Interviewer: What surface of the target does this antibody cover?

Designer: It covers a helix and the neighbouring loops and strands of YaaA, an S4 domain-containing protein from Bacillota. Every structure and binding change here is a computed prediction, not a measurement.

Interviewer: The target sequence is: MAEEIVTIHTEYITLDAFLKWAGVVQTGGQAKALIASGRVSVNGEPERRRGRKLRPGDRVRLEGGGEWLIRREGE

The starting antibody Fv is: VH: QVQLVQSGAEVKKPGASVKVSCKASGYTSTDDSIHWVRQAPGQGLEWMGYINPKIGLTSYHQNFKDRVTMTRDTSISTAYMELSRLRSDDTAVYYCARLGAPSQMKSDHNIWGQGTTVTVSS VL: DIVMSQSPSSLSASVGDRVTITCKSSQSLYPPPANKNLLAWYQQKPGKSPKLLIYWASTRDSGVPDRFSGSGSGTDFTLTISSLQPEDFATYYCQQYYDGYTFGQGTKLEIK

In silico complex, binder last:
Amino acid sequence: MAEEIVTIHTEYITLDAFLKWAGVVQTGGQAKALIASGRVSVNGEPERRRGRKLRPGDRVRLEGGGEWLIRREGE
Amino acid sequence: QVQLVQSGAEVKKPGASVKVSCKASGYTSTDDSIHWVRQAPGQGLEWMGYINPKIGLTSYHQNFKDRVTMTRDTSISTAYMELSRLRSDDTAVYYCARLGAPSQMKSDHNIWGQGTTVTVSS
Amino acid sequence: DIVMSQSPSSLSASVGDRVTITCKSSQSLYPPPANKNLLAWYQQKPGKSPKLLIYWASTRDSGVPDRFSGSGSGTDFTLTISSLQPEDFATYYCQQYYDGYTFGQGTKLEIK
């Protein structure tokens, strides 16, 4: 429900790096495991690729957890 | 703002366990991870692990993974760290810390408890 | 683990001195996703909890005096105190938060 805005400082961020950047997980291994579990959605669709590129305007959702909107610094 | 208040000092014998509590108060998000860091007398800071209070995800440093358990009770905004099979070199001050995401690493999201002294003596 | 090595372990200095403390990481702390070095500096006084000074390697936290500055990128990082004050005598720690969390061993700054 509550959407958190997360600012990135690059053109894009991969899904695994995003989960670390947003503080959802603390390690790459945790990110990999969480993504592989199928509990992470990007723009309403389950995503299992840890290398999925995310850009400003994309939304990430964790099943049973939060939802994040990606913005770029300077907007 | 947010304050982290830890349980009181403990004196334990080798082989026992200790469970330290860390209660958050104030109005803030519960999304930040709770980290546990200890400091032996005259020594540096040693990161032990963390728990994400929202989803219960834990990660433990290799040195502690066989002896530490980190839990939370979200209904009372409290995190716990339990260290088992204590030995004398576990004597330290144990801190809990609420550390913000790498994207939000500011003082509002970098809050430390007062520390809990655990003494392990034979 | 990403190992953090601080130098020196201790130093003595006088009020007004310029002090430099270094921190090396075993891996680059500059991930492509953030365009930020995920390195922090903390100050700790005896009997107190650590206090955040610098994050993203060079960004001062709110309320931190501007005599504290951080620099460096990748694996090599520096904390500089441009003119020591009496309240700056403390132990300083670097900390990486790129993959897990680890602290340097600390640098004790003592009054000469």

How do we tell the residues apart?

Designer: H: and L: mark the binder's heavy and light chains, numbered sequentially rather than by an antibody scheme. Unprefixed residues, such as W21 or H9, are the target's. Each variant is made from the parent, the best design so far.

Interviewer: Does the H:S33R/L:P32E/L:D99N variant bind more tightly than the starting design?

Designer: No, less tightly in the prediction, so the parent stays. In CDR-L3, L:D99 forms a salt bridge with K20 and a hydrogen bond to the G28 backbone, and neutral asparagine loses both. H:R33 gains a hydrogen bond to the G23 backbone, while L:E32 remains peripheral. The lost charge pair is a plausible cause, though the substitutions aren't separated.

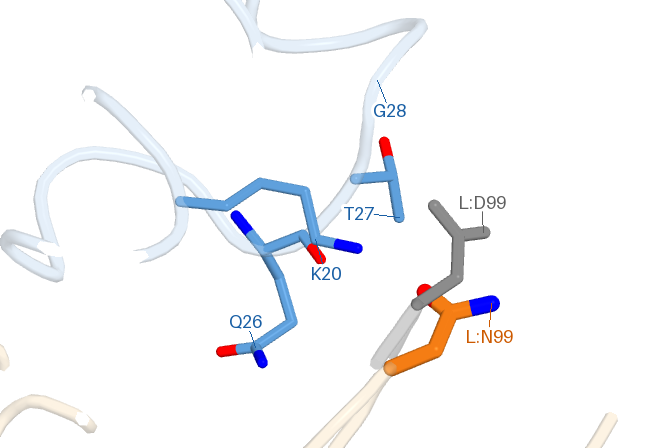
L:D99N near K20, Q26, T27 and G28, with the old side chain gray, the new one orange and target residues blue. Dashes in these pictures mark polar contacts in a single prediction; the description keeps to bonds found in a majority of the models.

Interviewer: Gain, loss or no change from H:S33F/H:T58H/L:K36S?

Designer: A predicted loss. Shortening L:K36 in CDR-L1 removes its packing against H9, and nearby L:N35 comes off T10. Little seems to compensate: H:F33 only grazes G23, and H:H58 gives up the threonine's faint contact with Q30.

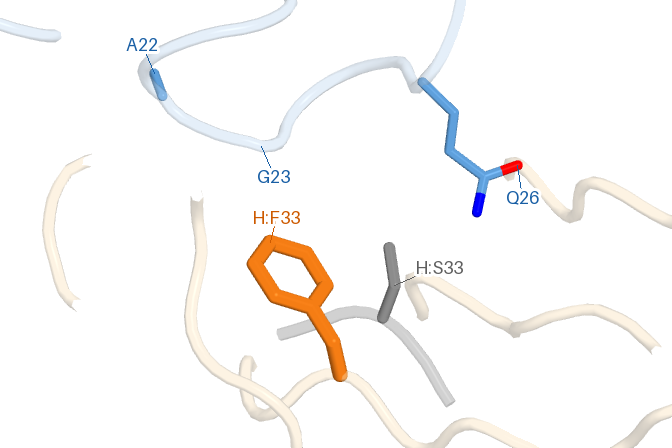
H:S33F with target residues A22, G23 and Q26.

Interviewer: Does L:Y30F make the association less stable?

Designer: No, predicted stability is about the same, and the parent stays. Neither ring at this CDR-L1 position has a lasting contact with the target, so the hydroxyl probably contributes little.

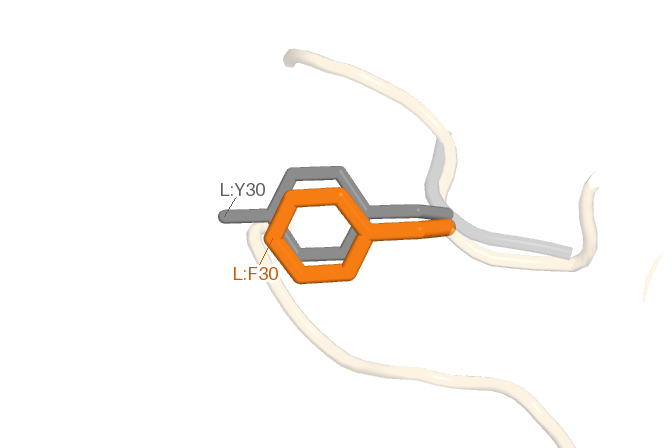
L:Y30F, with no target residue close enough to draw.

Interviewer: Any binding benefit from H:Q104R/L:D99E/L:Y101L?

Designer: Yes, a predicted benefit, and this becomes the parent. In CDR-H3, H:Q104 only brushes E4, whereas the positive arginine forms a salt bridge with it. L:E99 preserves the aspartate's contacts with K20, T27 and G28, and L:L101 has less contact with Q26 than the tyrosine does. The new charge pair is the likeliest explanation, but it isn't tested alone.

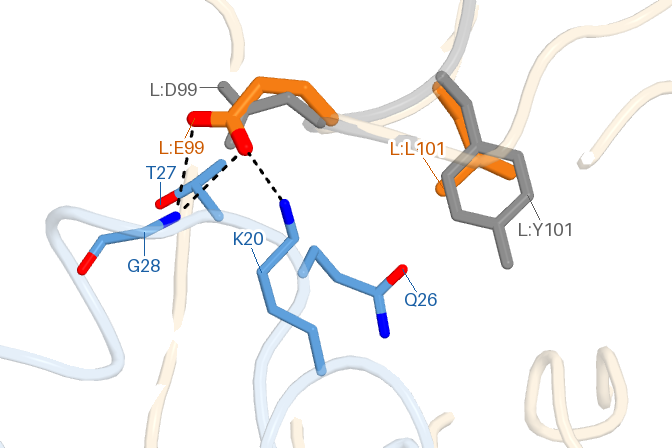
L:D99E/L:Y101L with target residues K20, Q26, T27 and G28.

Interviewer: Which direction does affinity move with H:I55V/L:N35Y?

Designer: Nowhere; predicted affinity stays put, and neither substitution is kept. The smaller valine in CDR-H2 still rests against L62, and L:Y35 lies against T10 as the asparagine does. Both change size without changing partners.

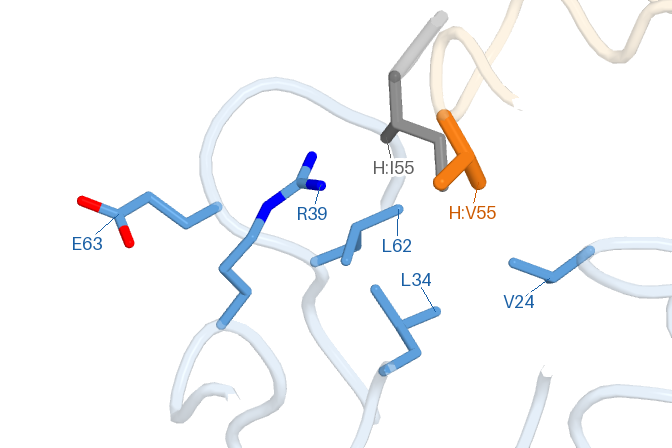
H:I55V with target residues V24, L34, R39, L62 and E63.

Interviewer: Does H:S103R/H:R104Q/L:E99D bind more tightly than the parent?

Designer: No, it is modelled to bind less tightly and is dropped. H:R103 takes over the E4 salt bridge that H:Q104 gives up, and packs against V6 and W21. However, the serine's hydrogen bonds to the W21 backbone disappear, as does the bond from H:S59 to Q30. L:D99 keeps the glutamate's contacts, so I suspect those lost hydrogen bonds.

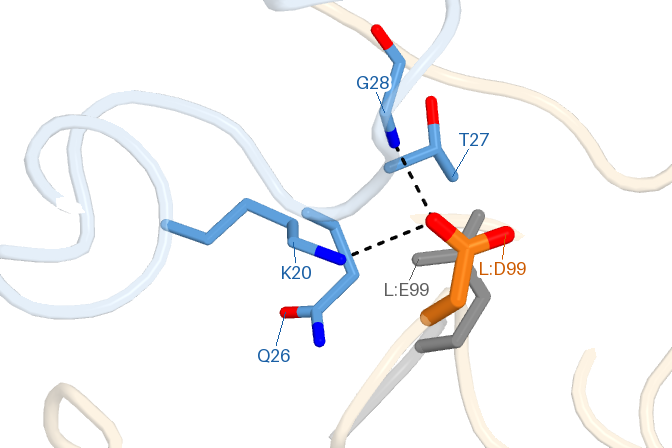
L:E99D with target residues K20, Q26, T27 and G28.

Interviewer: Is L:P31F a gain, a loss or no change?

Designer: A predicted gain, and it is carried forward. The proline in CDR-L1 has no stable contact, while phenylalanine reaches I13, A17 and W21. Covering that hydrophobic patch probably helps. The loop's other contacts shift too: L:P33 leaves A17 and gains a backbone hydrogen bond with H9, while L:K36 leaves H9. Replacing a rigid proline may therefore also matter.

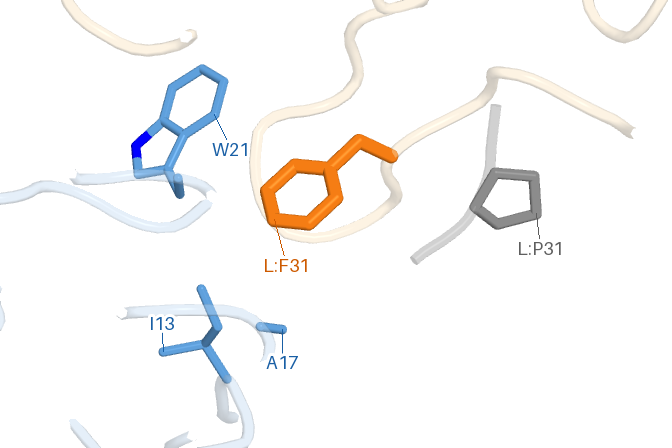
L:P31F with target residues I13, A17 and W21.

Interviewer: Does H:R104K destabilize the association?

Designer: No, computed stability is about the same, so arginine stays. Lysine also forms the salt bridge with E4, suggesting that either long, positive side chain serves here.

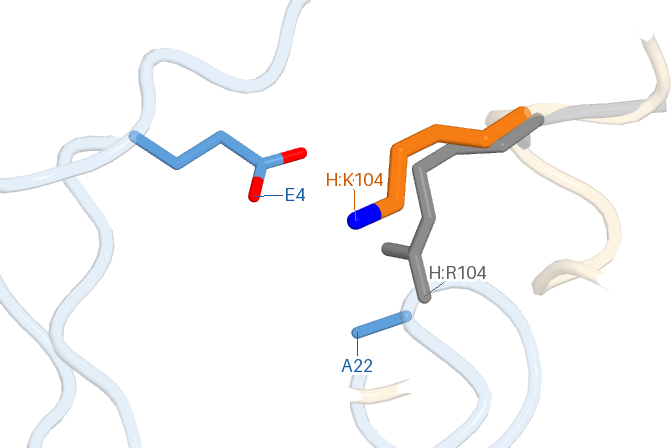
H:R104K with target residues E4 and A22.

Interviewer: Is there any binding benefit from L:W56I?

Designer: No benefit and no harm are predicted, so the parent stands. The CDR-L2 tryptophan leans on W21, and isoleucine loses that contact. Meanwhile H:Y50 gains packing with Q30, and H:K54 with G65. Either these compensate or the contact between the tryptophans is dispensable.

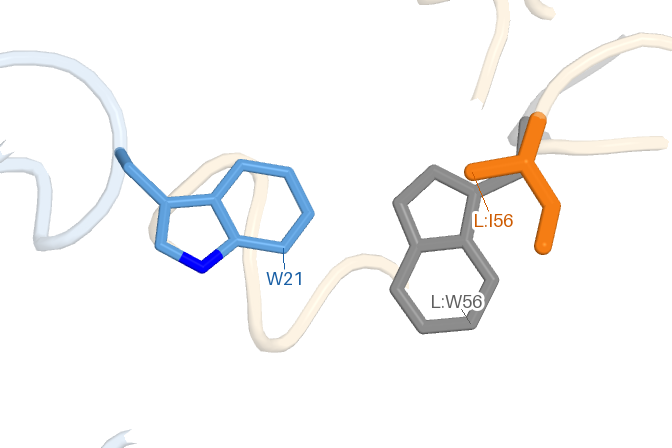
L:W56I with target residue W21.

Interviewer: Which way does affinity go with H:S59M/H:A101W?

Designer: It stays level in the prediction, and neither is kept. In CDR-H2, methionine trades the serine's hydrogen bond to Q30 for added packing against V25. In CDR-H3, tryptophan keeps the alanine's contact with A22 and extends to G23. There seems to be room for the bulk, but no net reward.

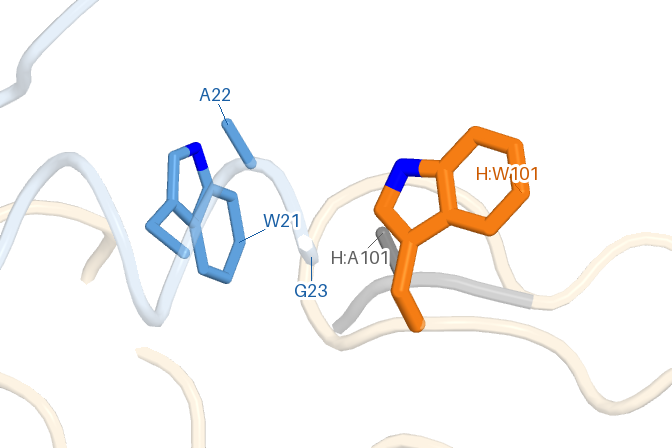
H:A101W with target residues W21, A22 and G23.

Interviewer: Does L:F31K/L:A34G bind more tightly than the parent?

Designer: No, predicted binding is weaker, so the parent stays. L:K31 still meets W21 and hydrogen-bonds to the A17 backbone, but it loses the packing against I13 and A17 and puts a positive charge near K20. Glycine gives up the alanine's packing with W21, and L:K36 replaces L:W56 against that ring. Reduced hydrophobic cover and charge repulsion could both contribute.

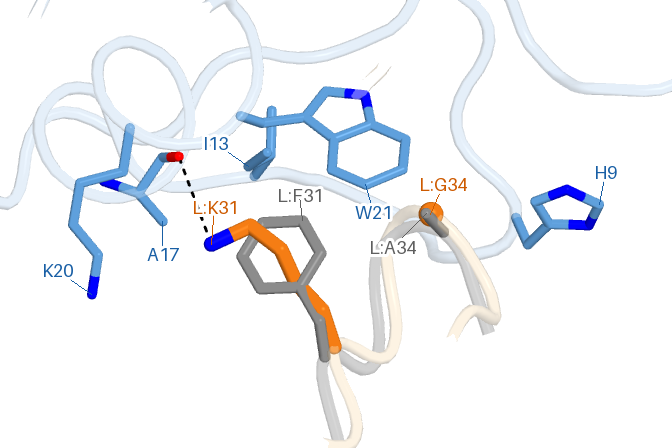
L:F31K/L:A34G with target residues H9, I13, A17, K20 and W21.

Interviewer: Gain, loss or no change from H:I55V/L:F31Y/L:N35S?

Designer: A large predicted loss. L:Y31 hydrogen-bonds to the A17 backbone and contacts K20 instead of I13, while L:E99 loses both its K20 salt bridge and its G28 hydrogen bond. L:S35 lacks the asparagine's packing with H9, and the L:P33 backbone bond moves from H9 to T10. H:V55, tolerated earlier, still touches L62. The added hydroxyl may reposition the ring and disturb K20, but the serine could share the blame.

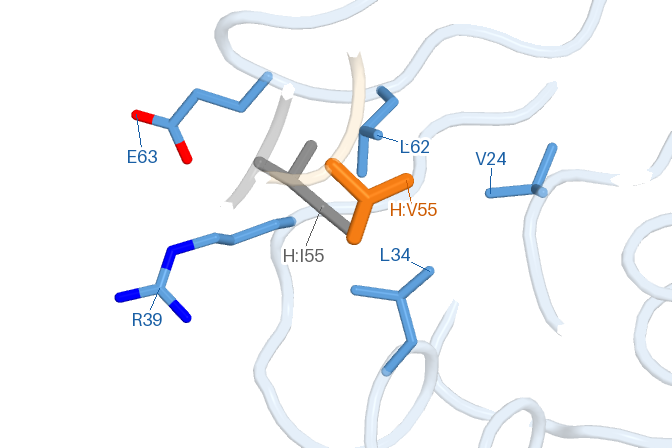
H:I55V with target residues V24, L34, R39, L62 and E63.

Interviewer: Does L:E99D alone make the complex less stable?

Designer: No, modelled stability is about the same, and glutamate stays. The shorter acid makes the same contacts with K20, T27 and G28. This suggests that the other substitutions account for the earlier gain and loss that involve this swap.

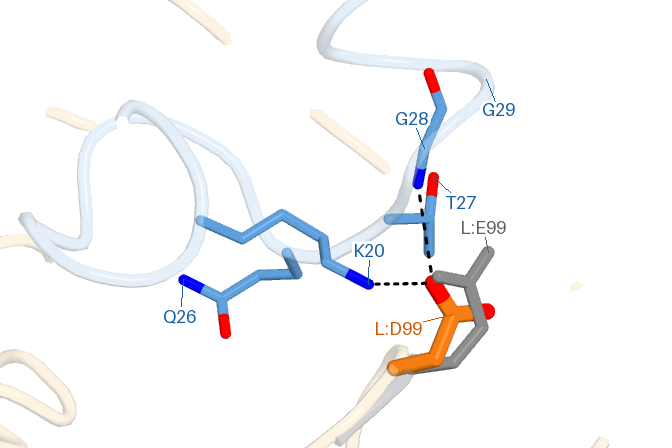
L:E99D with target residues K20, Q26, T27, G28 and G29.

Interviewer: Any binding benefit from L:F31R?

Designer: No predicted benefit, and no harm, so phenylalanine stays. Arginine keeps contact with W21 but leaves I13 and A17 and sits near the like charge of K20. L:Y98 loses its backbone hydrogen bond to K20, while L:P33 picks up I8 and L:K36 picks up W21. The contacts don't fully explain this tolerance, and it argues against charge alone causing the lysine variant's loss.

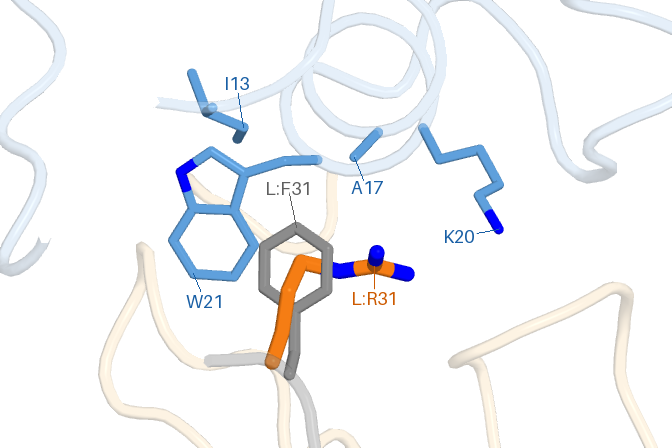
L:F31R with target residues I13, A17, K20 and W21.

Interviewer: Which direction does affinity move with H:S103R/L:A34G?

Designer: Upward in the prediction, making this the parent. H:R103 joins H:R104 in pairing with E4 and packs against V6, W21 and A22. It also keeps the serine's backbone-to-backbone hydrogen bond with W21. The earlier H:R103 variant lacks both that bond and the neighbouring arginine, which may explain the difference. L:G34 again loosens its contact with W21, where L:K36 replaces L:W56. Neither substitution is tested alone, so the credit belongs to the pair.

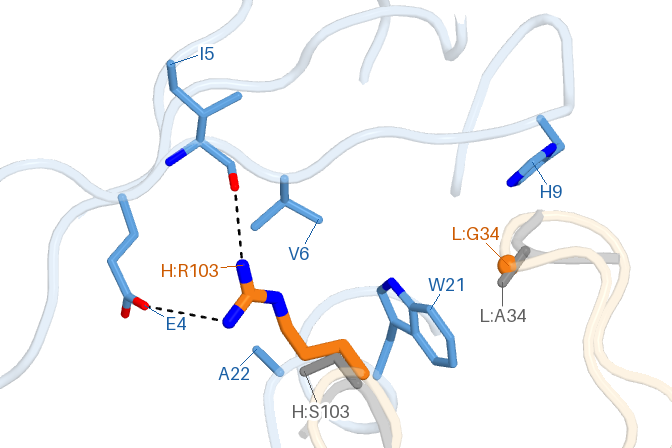
H:S103R/L:A34G with target residues E4, I5, V6, H9, W21 and A22.

Interviewer: Which design is best overall?

Designer: That one, carrying H:S103R/H:Q104R/L:P31F/L:A34G/L:D99E/L:Y101L. Its predicted binding is far better than the starting design's, and its interface is modelled with confidence.

Its sequence is: VH: QVQLVQSGAEVKKPGASVKVSCKASGYTSTDDSIHWVRQAPGQGLEWMGYINPKIGLTSYHQNFKDRVTMTRDTSISTAYMELSRLRSDDTAVYYCARLGAPRRMKSDHNIWGQGTTVTVSS VL: DIVMSQSPSSLSASVGDRVTITCKSSQSLYFPPGNKNLLAWYQQKPGKSPKLLIYWASTRDSGVPDRFSGSGSGTDFTLTISSLQPEDFATYYCQQYYEGLTFGQGTKLEIK

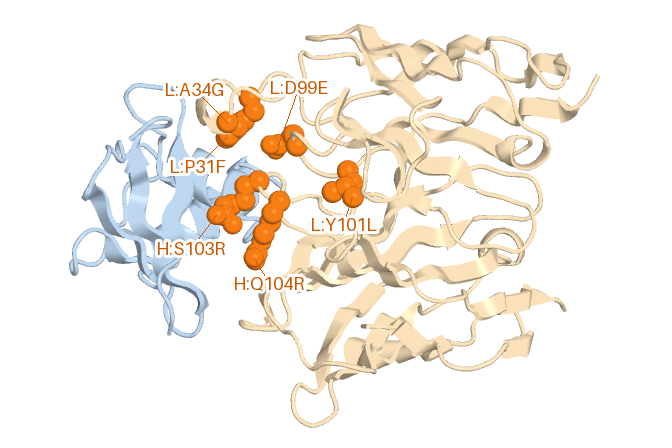
The whole final complex, with the target pale blue, the binder pale orange and side chains that differ from the start as orange spheres.

Interviewer: So what does this target want from a binder?

Designer: The predictions favor hydrophobic packing around W21, flanked by complementary charges. For E4, they favor long, positive side chains at H:103 and H:104, with the backbone bond to W21 intact. For K20, they favor an acid at L:99, either aspartate or glutamate. At L:31, phenylalanine covers I13, A17 and W21 and is the only substitution that improves predicted binding when tested alone, although arginine does about as well there. H:Y50 and H:S59 against Q30, and a branched hydrophobic residue at H:55 against L62, round out the interface.

The predictions argue against losing the K20 salt bridge, or moving the CDR-H3 arginine instead of adding another. Lysine and tyrosine at L:31 also deserve caution, though all these warnings come from combined substitutions. Extra bulk at H:59 and H:101 brings no predicted reward.